Changes to a minibinder against a PRD domain protein

A single phenylalanine sat at one end of the binding site, among leucine and valine side chains, with two histidines and a glutamate nearer the middle. The target was a PRD domain-containing protein from Loigolactobacillus rennini, possibly just one domain of it, and the binder was a helical miniprotein of 71 residues.

Target sequence: MTNDDIMASPDIKKMIADAKYPSRTKQVFNFTLIEMKKKQLRPTHTQLLVLANHLSEMVTRSNEHQQLTAVDPKLFDQVSRSAMEIAEKVTNKIGDLAESEKYVLSIHFEAAKQKA

Starting binder: MSREERERPSRELFEAFLRIVLKGLKAEGIGVSEEELERIKRRALEKGGEDAVKIAIAAQNLLEDYAASLQ

Computed backbone of the complex, before any changes:
């Protein structure tokens, strides 16, 4: 399934359209798909829906200057370098986010890596 | 230090991630009863052991399987 096929999916389109910031969420989701493809991740449809919703929440926190509660970084020691790298890039793309965002986001990419 | 205090950061992470997954499923019309969610949490703990990220991933995989079973 190509990134264009994913973006055309009715479920994904609805999730993005229902986001508080649809245009920015769409841009961030597409960027995330590109980074996932570079790492050869093959997320399931459910993983993509969950990811899209989480990205919408991150965009909202960024736009509204909200801070996610800190997390213990040691909990993420076993997350692969590739999963954390994608999480860092996406978090930085969104901008104005707490450090904890990349850690929680990385779980999605680790899950997609292990599922494939 | 009590067992609860040692495990609080791991439990808080798991609950936060689970909320994200459940909200994503709910937005697409898939609800999970409190009873089924409790069963999934127990199975996720069995699969993930003491690794909070592995527990969270196991829970998402189990929720994905549950959603597929409804279709």
């Amino acid at each position: 399934m190509t990134n264009d096929d994913i973006m055309a999916s009715p479920d994904i389109k609805k999730m993005i359209a229902d986001a508080k910031y649809p245009s920015r969420t769409k841009q961030v989701f597409n960027f995330t798909l590109i980074e996932m493809k570079k790492k050869q991740l093959r997320p399931t449809h459910t993983q993509l829906l969950v990811l899209a919703n989480h990205l919408s929440e991150m965009v909202t926190r960024s736009n509204e200057h909200q801070q996610l509660t800190a997390v213990d970084p040691k909990l993420f020691d076993q997350v692969s370098r590739s999963a954390m790298e994608i999480a860092e890039k996406v978090t930085n793309k969104i901008g104005d986010l707490a450090e904890s965002e990349k850690y929680v986001l990385s779980i999605h990419f680790e899950a997609a890596k292990q599922k494939a | 230090m009590s067992r609860e205090e040692r495990e609080r950061p791991s439990r808080e992470l798991f609950e936060a991630f689970l909320r994200i997954v459940l909200k994503g499923l709910k937005a697409e019309g898939i609800g999970v009863s409190e009873e089924e969610l409790e069963r999934i949490k127990r199975r996720a703990l069995e699969k993930g052991g003491e690794d909070a990220v592995k527990i969270a991933i196991a829970a998402q995989n189990l929720l994905e399987d549950y959603a597929a079973s409804l279709q």

The binder faced the target with helices 1 and 3. Each round changed the template, meaning the best design so far, and was compared with it; changed residues always belonged to the binder. All structures and outcomes were computed, and none was measured in a laboratory.

1. The first round combined F17N, K23L and V53Q. On helix 1, F17 had packed against target I107 and H108, while K23 had touched target N53 and formed a salt bridge with target E57. On helix 3, V53 had rested on target F76, V79 and I107. The set was predicted to destabilize the complex severely, and no reliable pose emerged. Placing amides against nonpolar surfaces while removing a charge pair offered several possible causes.

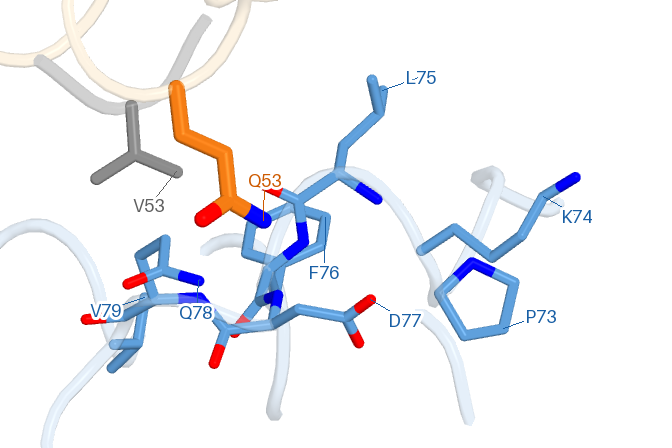
V53Q placed on the template's pose near target L75, F76 and V79, with the old side chain gray, the new one orange and target residues blue. Each close-up shows one of several predicted models, with close polar atoms joined by dashes; only those that persist from model to model count as bonds in the text.

2. Next came G24A and A27K on helix 1, with K41R on helix 2. G24 had only grazed target M15 and N53, A27 had packed on that methionine, and K41 had no lasting contact. Together they were predicted to stabilize the complex, and this design became the template. A24 now packed on target V50 and N53, while K27 kept the methionine contact and hydrogen-bonded to target N53. The methyl probably filled a small gap and the lysine supplied polar reach, though their contributions could not be separated.

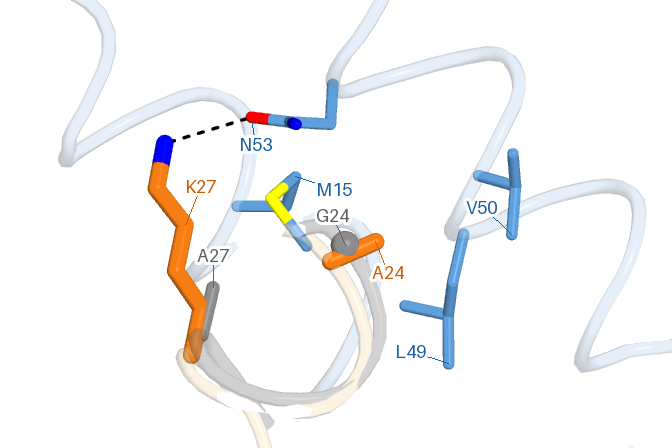
G24A and A27K beside target M15, L49, V50 and N53.

3. A16G on helix 1 and E34P on helix 2 replaced residues with no steady hold on the target. The pair was predicted to be tolerated, with no real gain, and the template stayed. Neither new residue engaged the target, which may explain why two side chains that often disturb helices mattered so little.

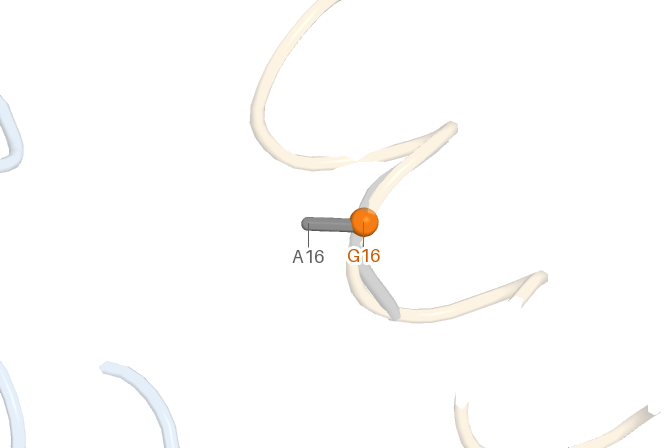
A16G, with no target residue close enough to be drawn.

4. This round brought L13I, K23R and E64Y. L13 had packed on target L75, F76 and I107, K23 had paired with target E57, and E64 on helix 3 had lain against target T44 and T46, hydrogen-bonding to the former. The prediction was severely damaging, with no dependable pose. A bulky ring may have fitted poorly by the threonines, but no single change could be blamed.

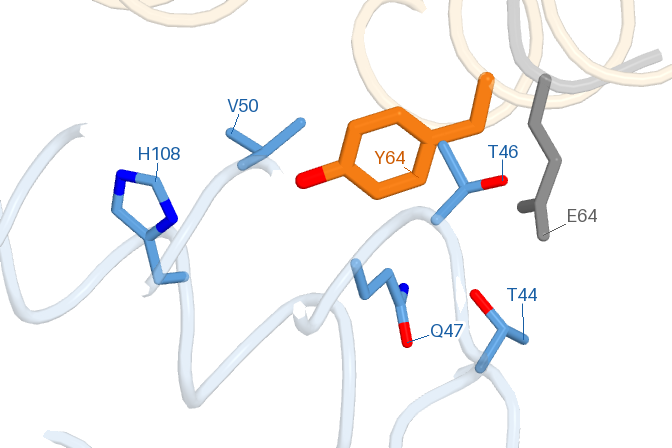
E64Y near target T44, T46 and Q47.

5. R6V and I20R both fell on helix 1, where R6 had made no steady contact and I20 had packed on target H54. They were predicted to destabilize the complex. R20 kept the histidine contact and formed a salt bridge with target E57, but came close to the like-charged target R61. Binder R19 and K23 lost their bridges to that glutamate, and K27 lost its hydrogen bond. The new arginine seemed to displace existing interactions.

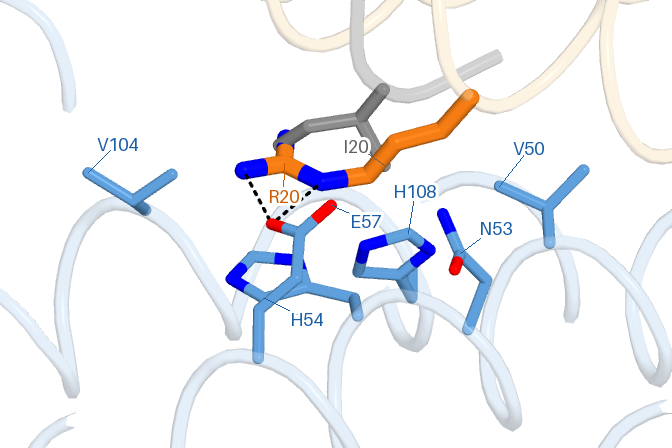
I20R among target N53, H54, E57 and H108.

6. K23R was paired with K47I. K23 had bridged to target E57, whereas K47 on helix 2 had no regular partner. The result was predicted to be advantageous and was carried forward as the template. R23 kept the bridge, binder R19 lost its own, and binder E28 shifted its packing from target D11 to M15; I47 stayed clear of the target. Arginine's broad charged group may have suited the glutamate better, although K47I could also have contributed. Suspicion for round 4 now fell on L13I or E64Y.

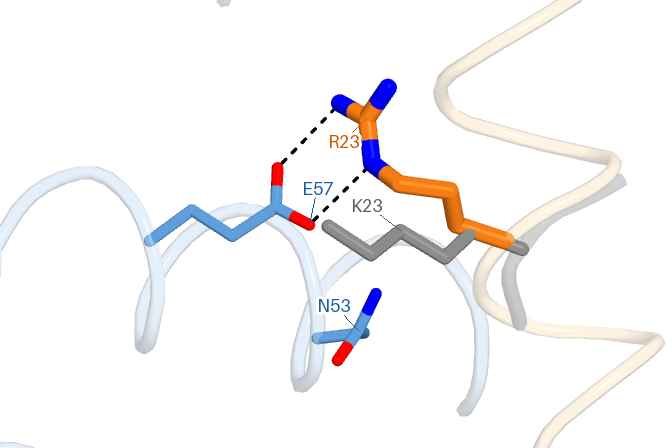
K23R beside target N53 and E57.

7. L13V and Q60L followed. L13 had packed on target L75 and F76, and Q60 on helix 3 had merely brushed target Q47, V50, H108 and A111. The changes were predicted to leave stability about the same, so the template was kept. V13 packed on target V71 and F76, and L60 remained marginal. Binder A56 gained packing on target I107 and binder E64 a salt bridge with target K115, perhaps offsetting the smaller side chain at position 13.

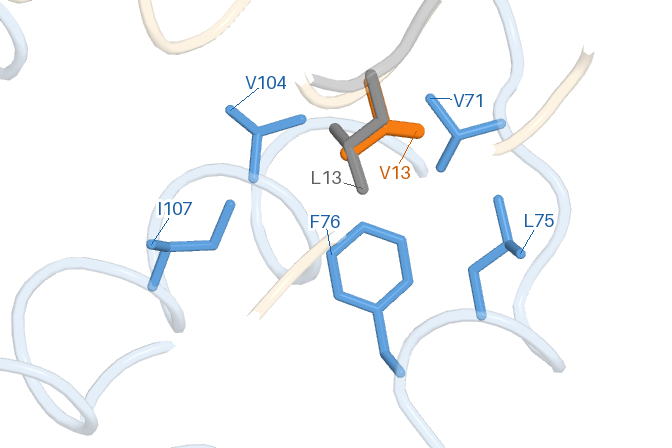
L13V near target V71, L75 and F76.

8. R23H and A24H altered neighbors on helix 1, the first of which had bridged to target E57 while the second packed on target V50 and N53. A large destabilization was predicted, and the binder had no credible pose. Histidine, shorter than arginine and mostly uncharged, was probably a poor partner for the glutamate, and a ring may have overfilled the alanine's space.

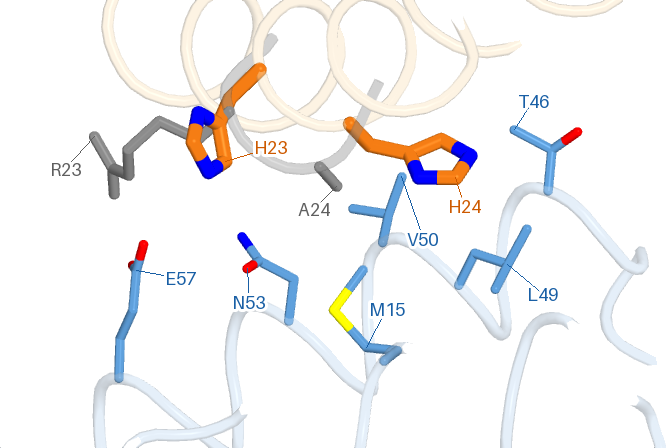
R23H and A24H near target V50, N53 and E57.

9. R6K, Q60Y and E64L were made together. R6 had no steady contact, Q60 had skimmed the surface around target Q47 and A111, and E64 had engaged target T44 and T46. This combination was predicted to be damaging. Y60 packed on target Q47, V50 and A111, and L64 on target T46 and Q47, without the hydrogen bond. Binder L13 lost target L75 and binder V53 lost target I107, suggesting that the added packing came at the cost of the fit elsewhere.

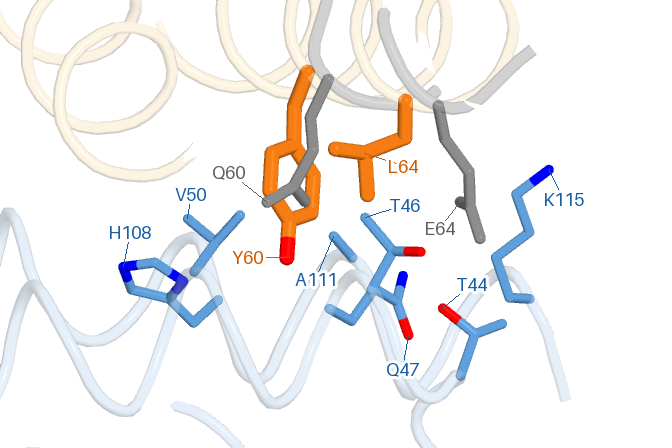
Q60Y and E64L near target T44, T46, Q47, V50 and A111.

10. The changes here were P9E, K27A and N61E. P9 had lightly touched target L75, K27 had packed on target M15 and N53 and hydrogen-bonded to the latter, and N61 had grazed target Q47 and K115. They were predicted to destabilize the complex strongly. E9 sat near the like-charged target D72, A27 hardly reached the methionine, and binder A24 lost target N53. Repulsion and the loss of the lysine's contacts probably outweighed E61's packing on target K115.

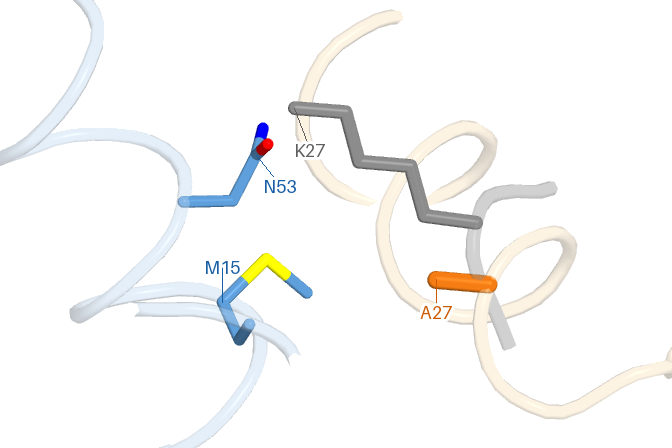
K27A beside target M15 and N53.

11. S10A, E28D and I57T came next. S10 had brushed target L75, E28 had packed on target M15 and L49 close to the like-charged D11, and I57 on helix 3 had covered target E110 and A111. Heavy damage was predicted. D28 lost the methionine but kept the unfavorable charge, and binder V53 lost target I107. T57 retained its packing partners and added a hydrogen bond to target Q114. Reduced nonpolar cover may have mattered, but the contacts did not fully explain so large a fall.

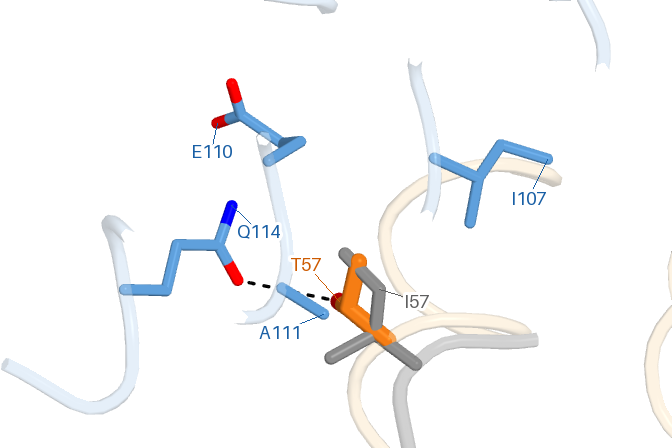
I57T near target I107, E110, A111 and Q114.

12. F17L and V53A were combined with E28Q. F17 had lain on target I107 and H108, V53 on target F76, V79 and I107, and E28 on target M15 and L49 near D11. The complex was predicted to be much less stable. L17 lost the histidine, and A53 made only glancing contacts, while Q28 kept its packing without the charge clash. Shrinking two side chains around target I107 probably left the hydrophobic center underfilled.

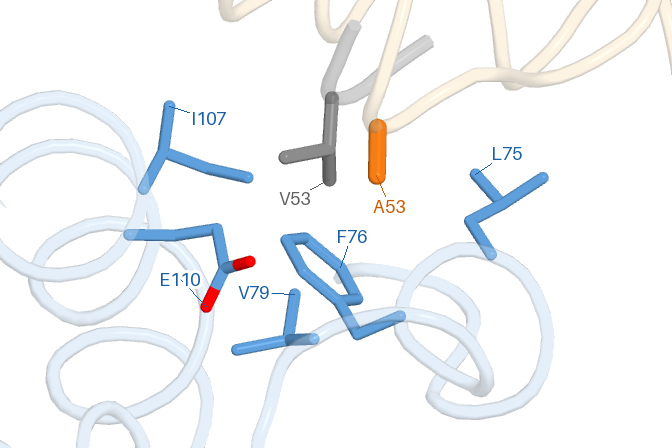
V53A near target L75, F76, V79 and I107.

13. R23H returned, this time with V53K. R23 had paired with target E57, and V53 had sat against target F76, V79 and I107. The two were predicted to be highly damaging, leaving no trustworthy pose. Burying a lysine's charge in that nonpolar patch would be costly, although R23H, shared with round 8, might have been responsible alone.

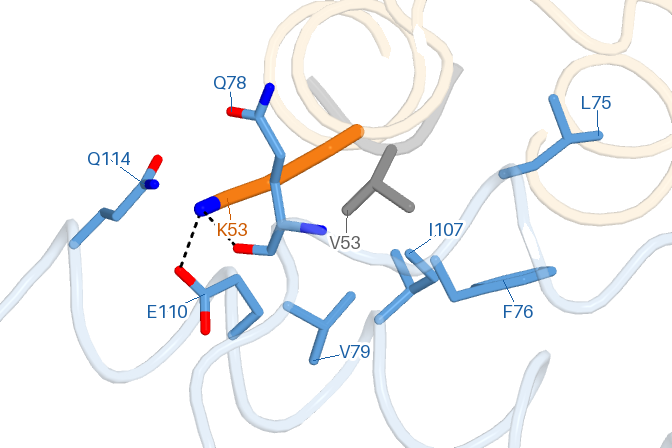
V53K near target F76, V79, I107 and E110.

14. This round joined L13D, K27R and A52S. L13 had packed on target L75 and F76, K27 had engaged target M15 and N53, and A52 on helix 3 had just reached target L75. Severe destabilization was predicted, and the pose became uncertain. An aspartate against leucine and phenylalanine was the likeliest cause, so little could be learned about arginine at position 27.

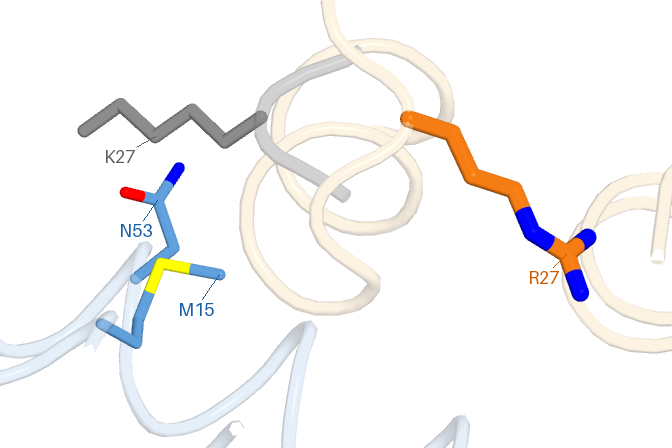
K27R placed on the template's pose beside target M15 and N53.

15. M1R, I20L and E64D were applied together. M1, in a terminal loop, had no steady contact; I20 had packed on target H54, and E64 on target T44 and T46, with a hydrogen bond to T44. The trio was predicted to be damaging. L20 still touched the histidine, and D64 hydrogen-bonded to both threonines while packing only on target T46. These contacts gave no clear explanation, though side-chain shape or length may have mattered.

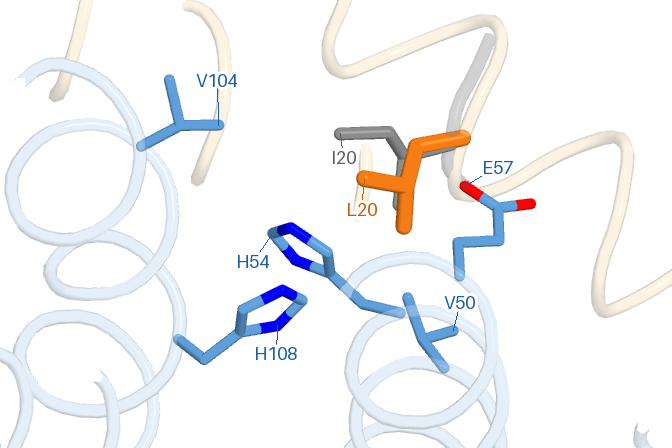
I20L among target V50, H54, V104 and H108.

16. P9D and A24S both lay on helix 1. P9 had grazed target L75, and A24 had fitted against target V50 and N53. The pair was predicted to destabilize the complex greatly, and no convincing pose was found. Aspartate may have been repelled by target D72, as glutamate seemed to be in round 10, and serine may have put a hydroxyl where a methyl fitted better.

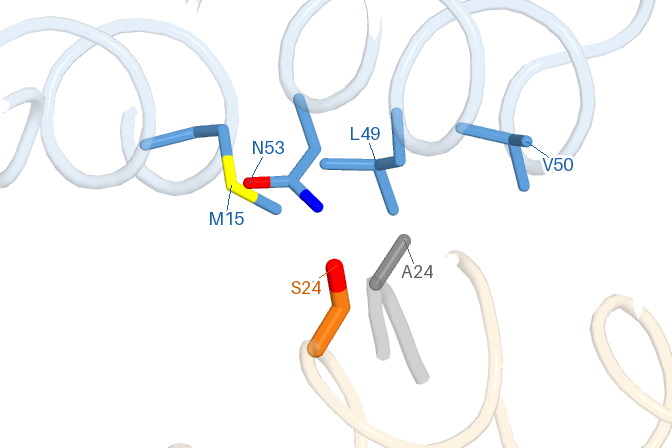
A24S placed on the template's pose near target L49, V50 and N53.

17. F17L reappeared with I20Q and I57V. F17 had contacted target I107 and H108, I20 target H54, and I57 target E110 and A111. The prediction was a less stable complex. L17 again lost target H108, while V57 kept its partners. Q20 hydrogen-bonded to both target histidines, and binder Q60 and N61 also gained hydrogen bonds, but binder L13 lost target L75 and binder E64 lost target T44. The new polar contacts apparently could not repay the lost packing.

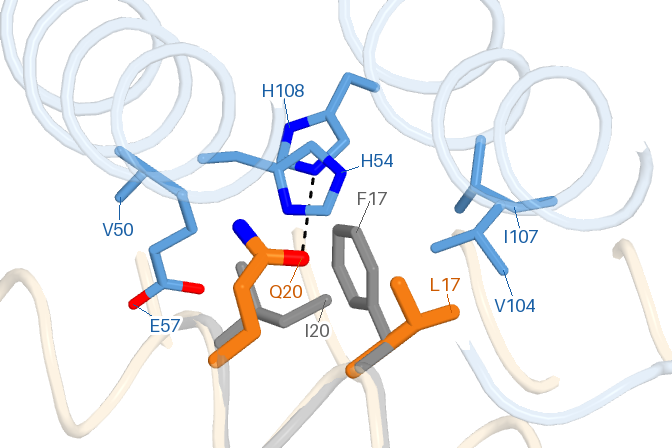
I20Q and F17L near target H54, I107 and H108.

18. V21E and A24K replaced residues that had both packed on target V50, with A24 also touching target N53. They were predicted to be very damaging, and no reliable pose remained. Long, charged side chains were probably ill suited to the close fit around that valine.

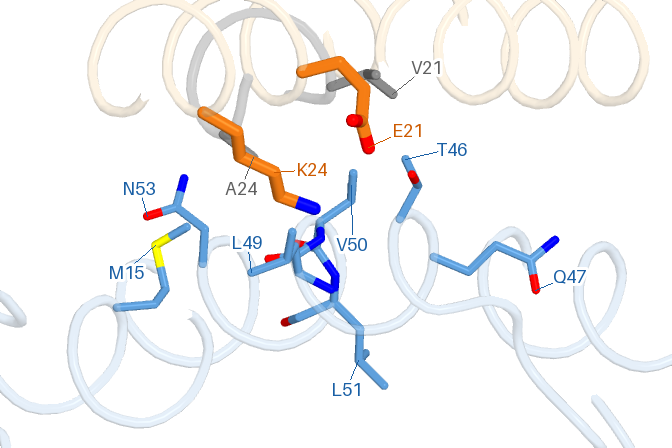
V21E and A24K placed on the template's pose near target L49, V50 and N53.

19. L13F was paired with N61Q. L13 had rested on target L75 and F76, and N61 had made only faint contact with target Q47 and K115. These changes were predicted to destabilize the complex. F13 packed on target F76, V104 and I107 but left L75, while Q61 hydrogen-bonded to target K115. Since valine had also left L75 and been tolerated, the ring's bulk was a likelier cause than that lost contact, though N61Q could not be excluded.

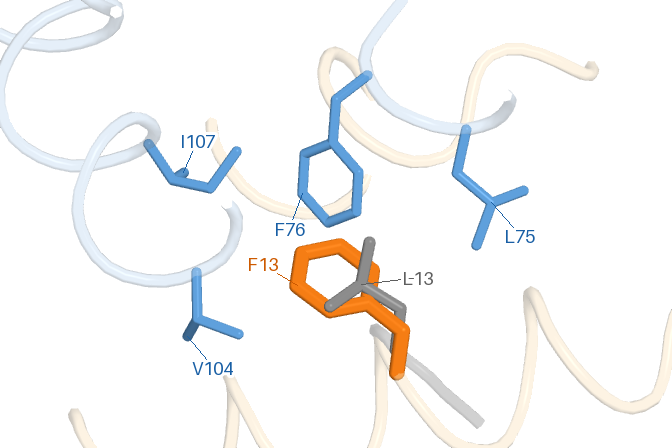
L13F among target L75, F76, V104 and I107.

The best design overall came from round 6 and carried K23R, G24A, A27K, K41R and K47I. It was predicted to form a more stable complex than the starting binder, with a confidently modelled interface.

Final binder: MSREERERPSRELFEAFLRIVLRALKKEGIGVSEEELERIRRRALEIGGEDAVKIAIAAQNLLEDYAASLQ

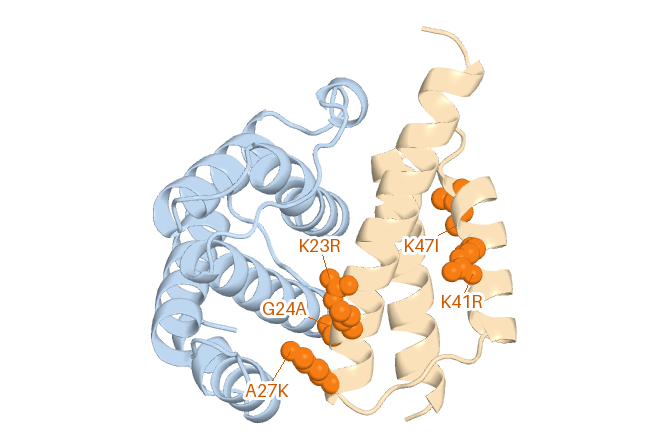
The whole final complex, with the target pale blue, the binder pale orange and side chains that differ from the start as orange spheres.

The predictions favored a closely fitted nonpolar center, although changes always came in groups and each preference remained an inference. Target L75, F76, V79 and I107 were best met by leucine or valine at binder position 13 and valine at 53, with phenylalanine at 17 spanning target I107 and H108. Isoleucine suited position 20, against target H54, and position 57, against target E110 and A111. Target V50 called for compact side chains, valine at 21 and alanine at 24.

Around that center, the predictions favored long polar side chains: arginine at binder position 23 for target E57, lysine at 27 for target M15 and N53, and glutamate at 64 for target T44 and T46. Binder E28 supplied packing on target M15 and L49 despite the nearby D11. They argued against polar or charged groups in the nonpolar patches, extra bulk at 24, histidine at 23, acids at 9, and new hydrogen bonds or salt bridges gained at the expense of existing contacts.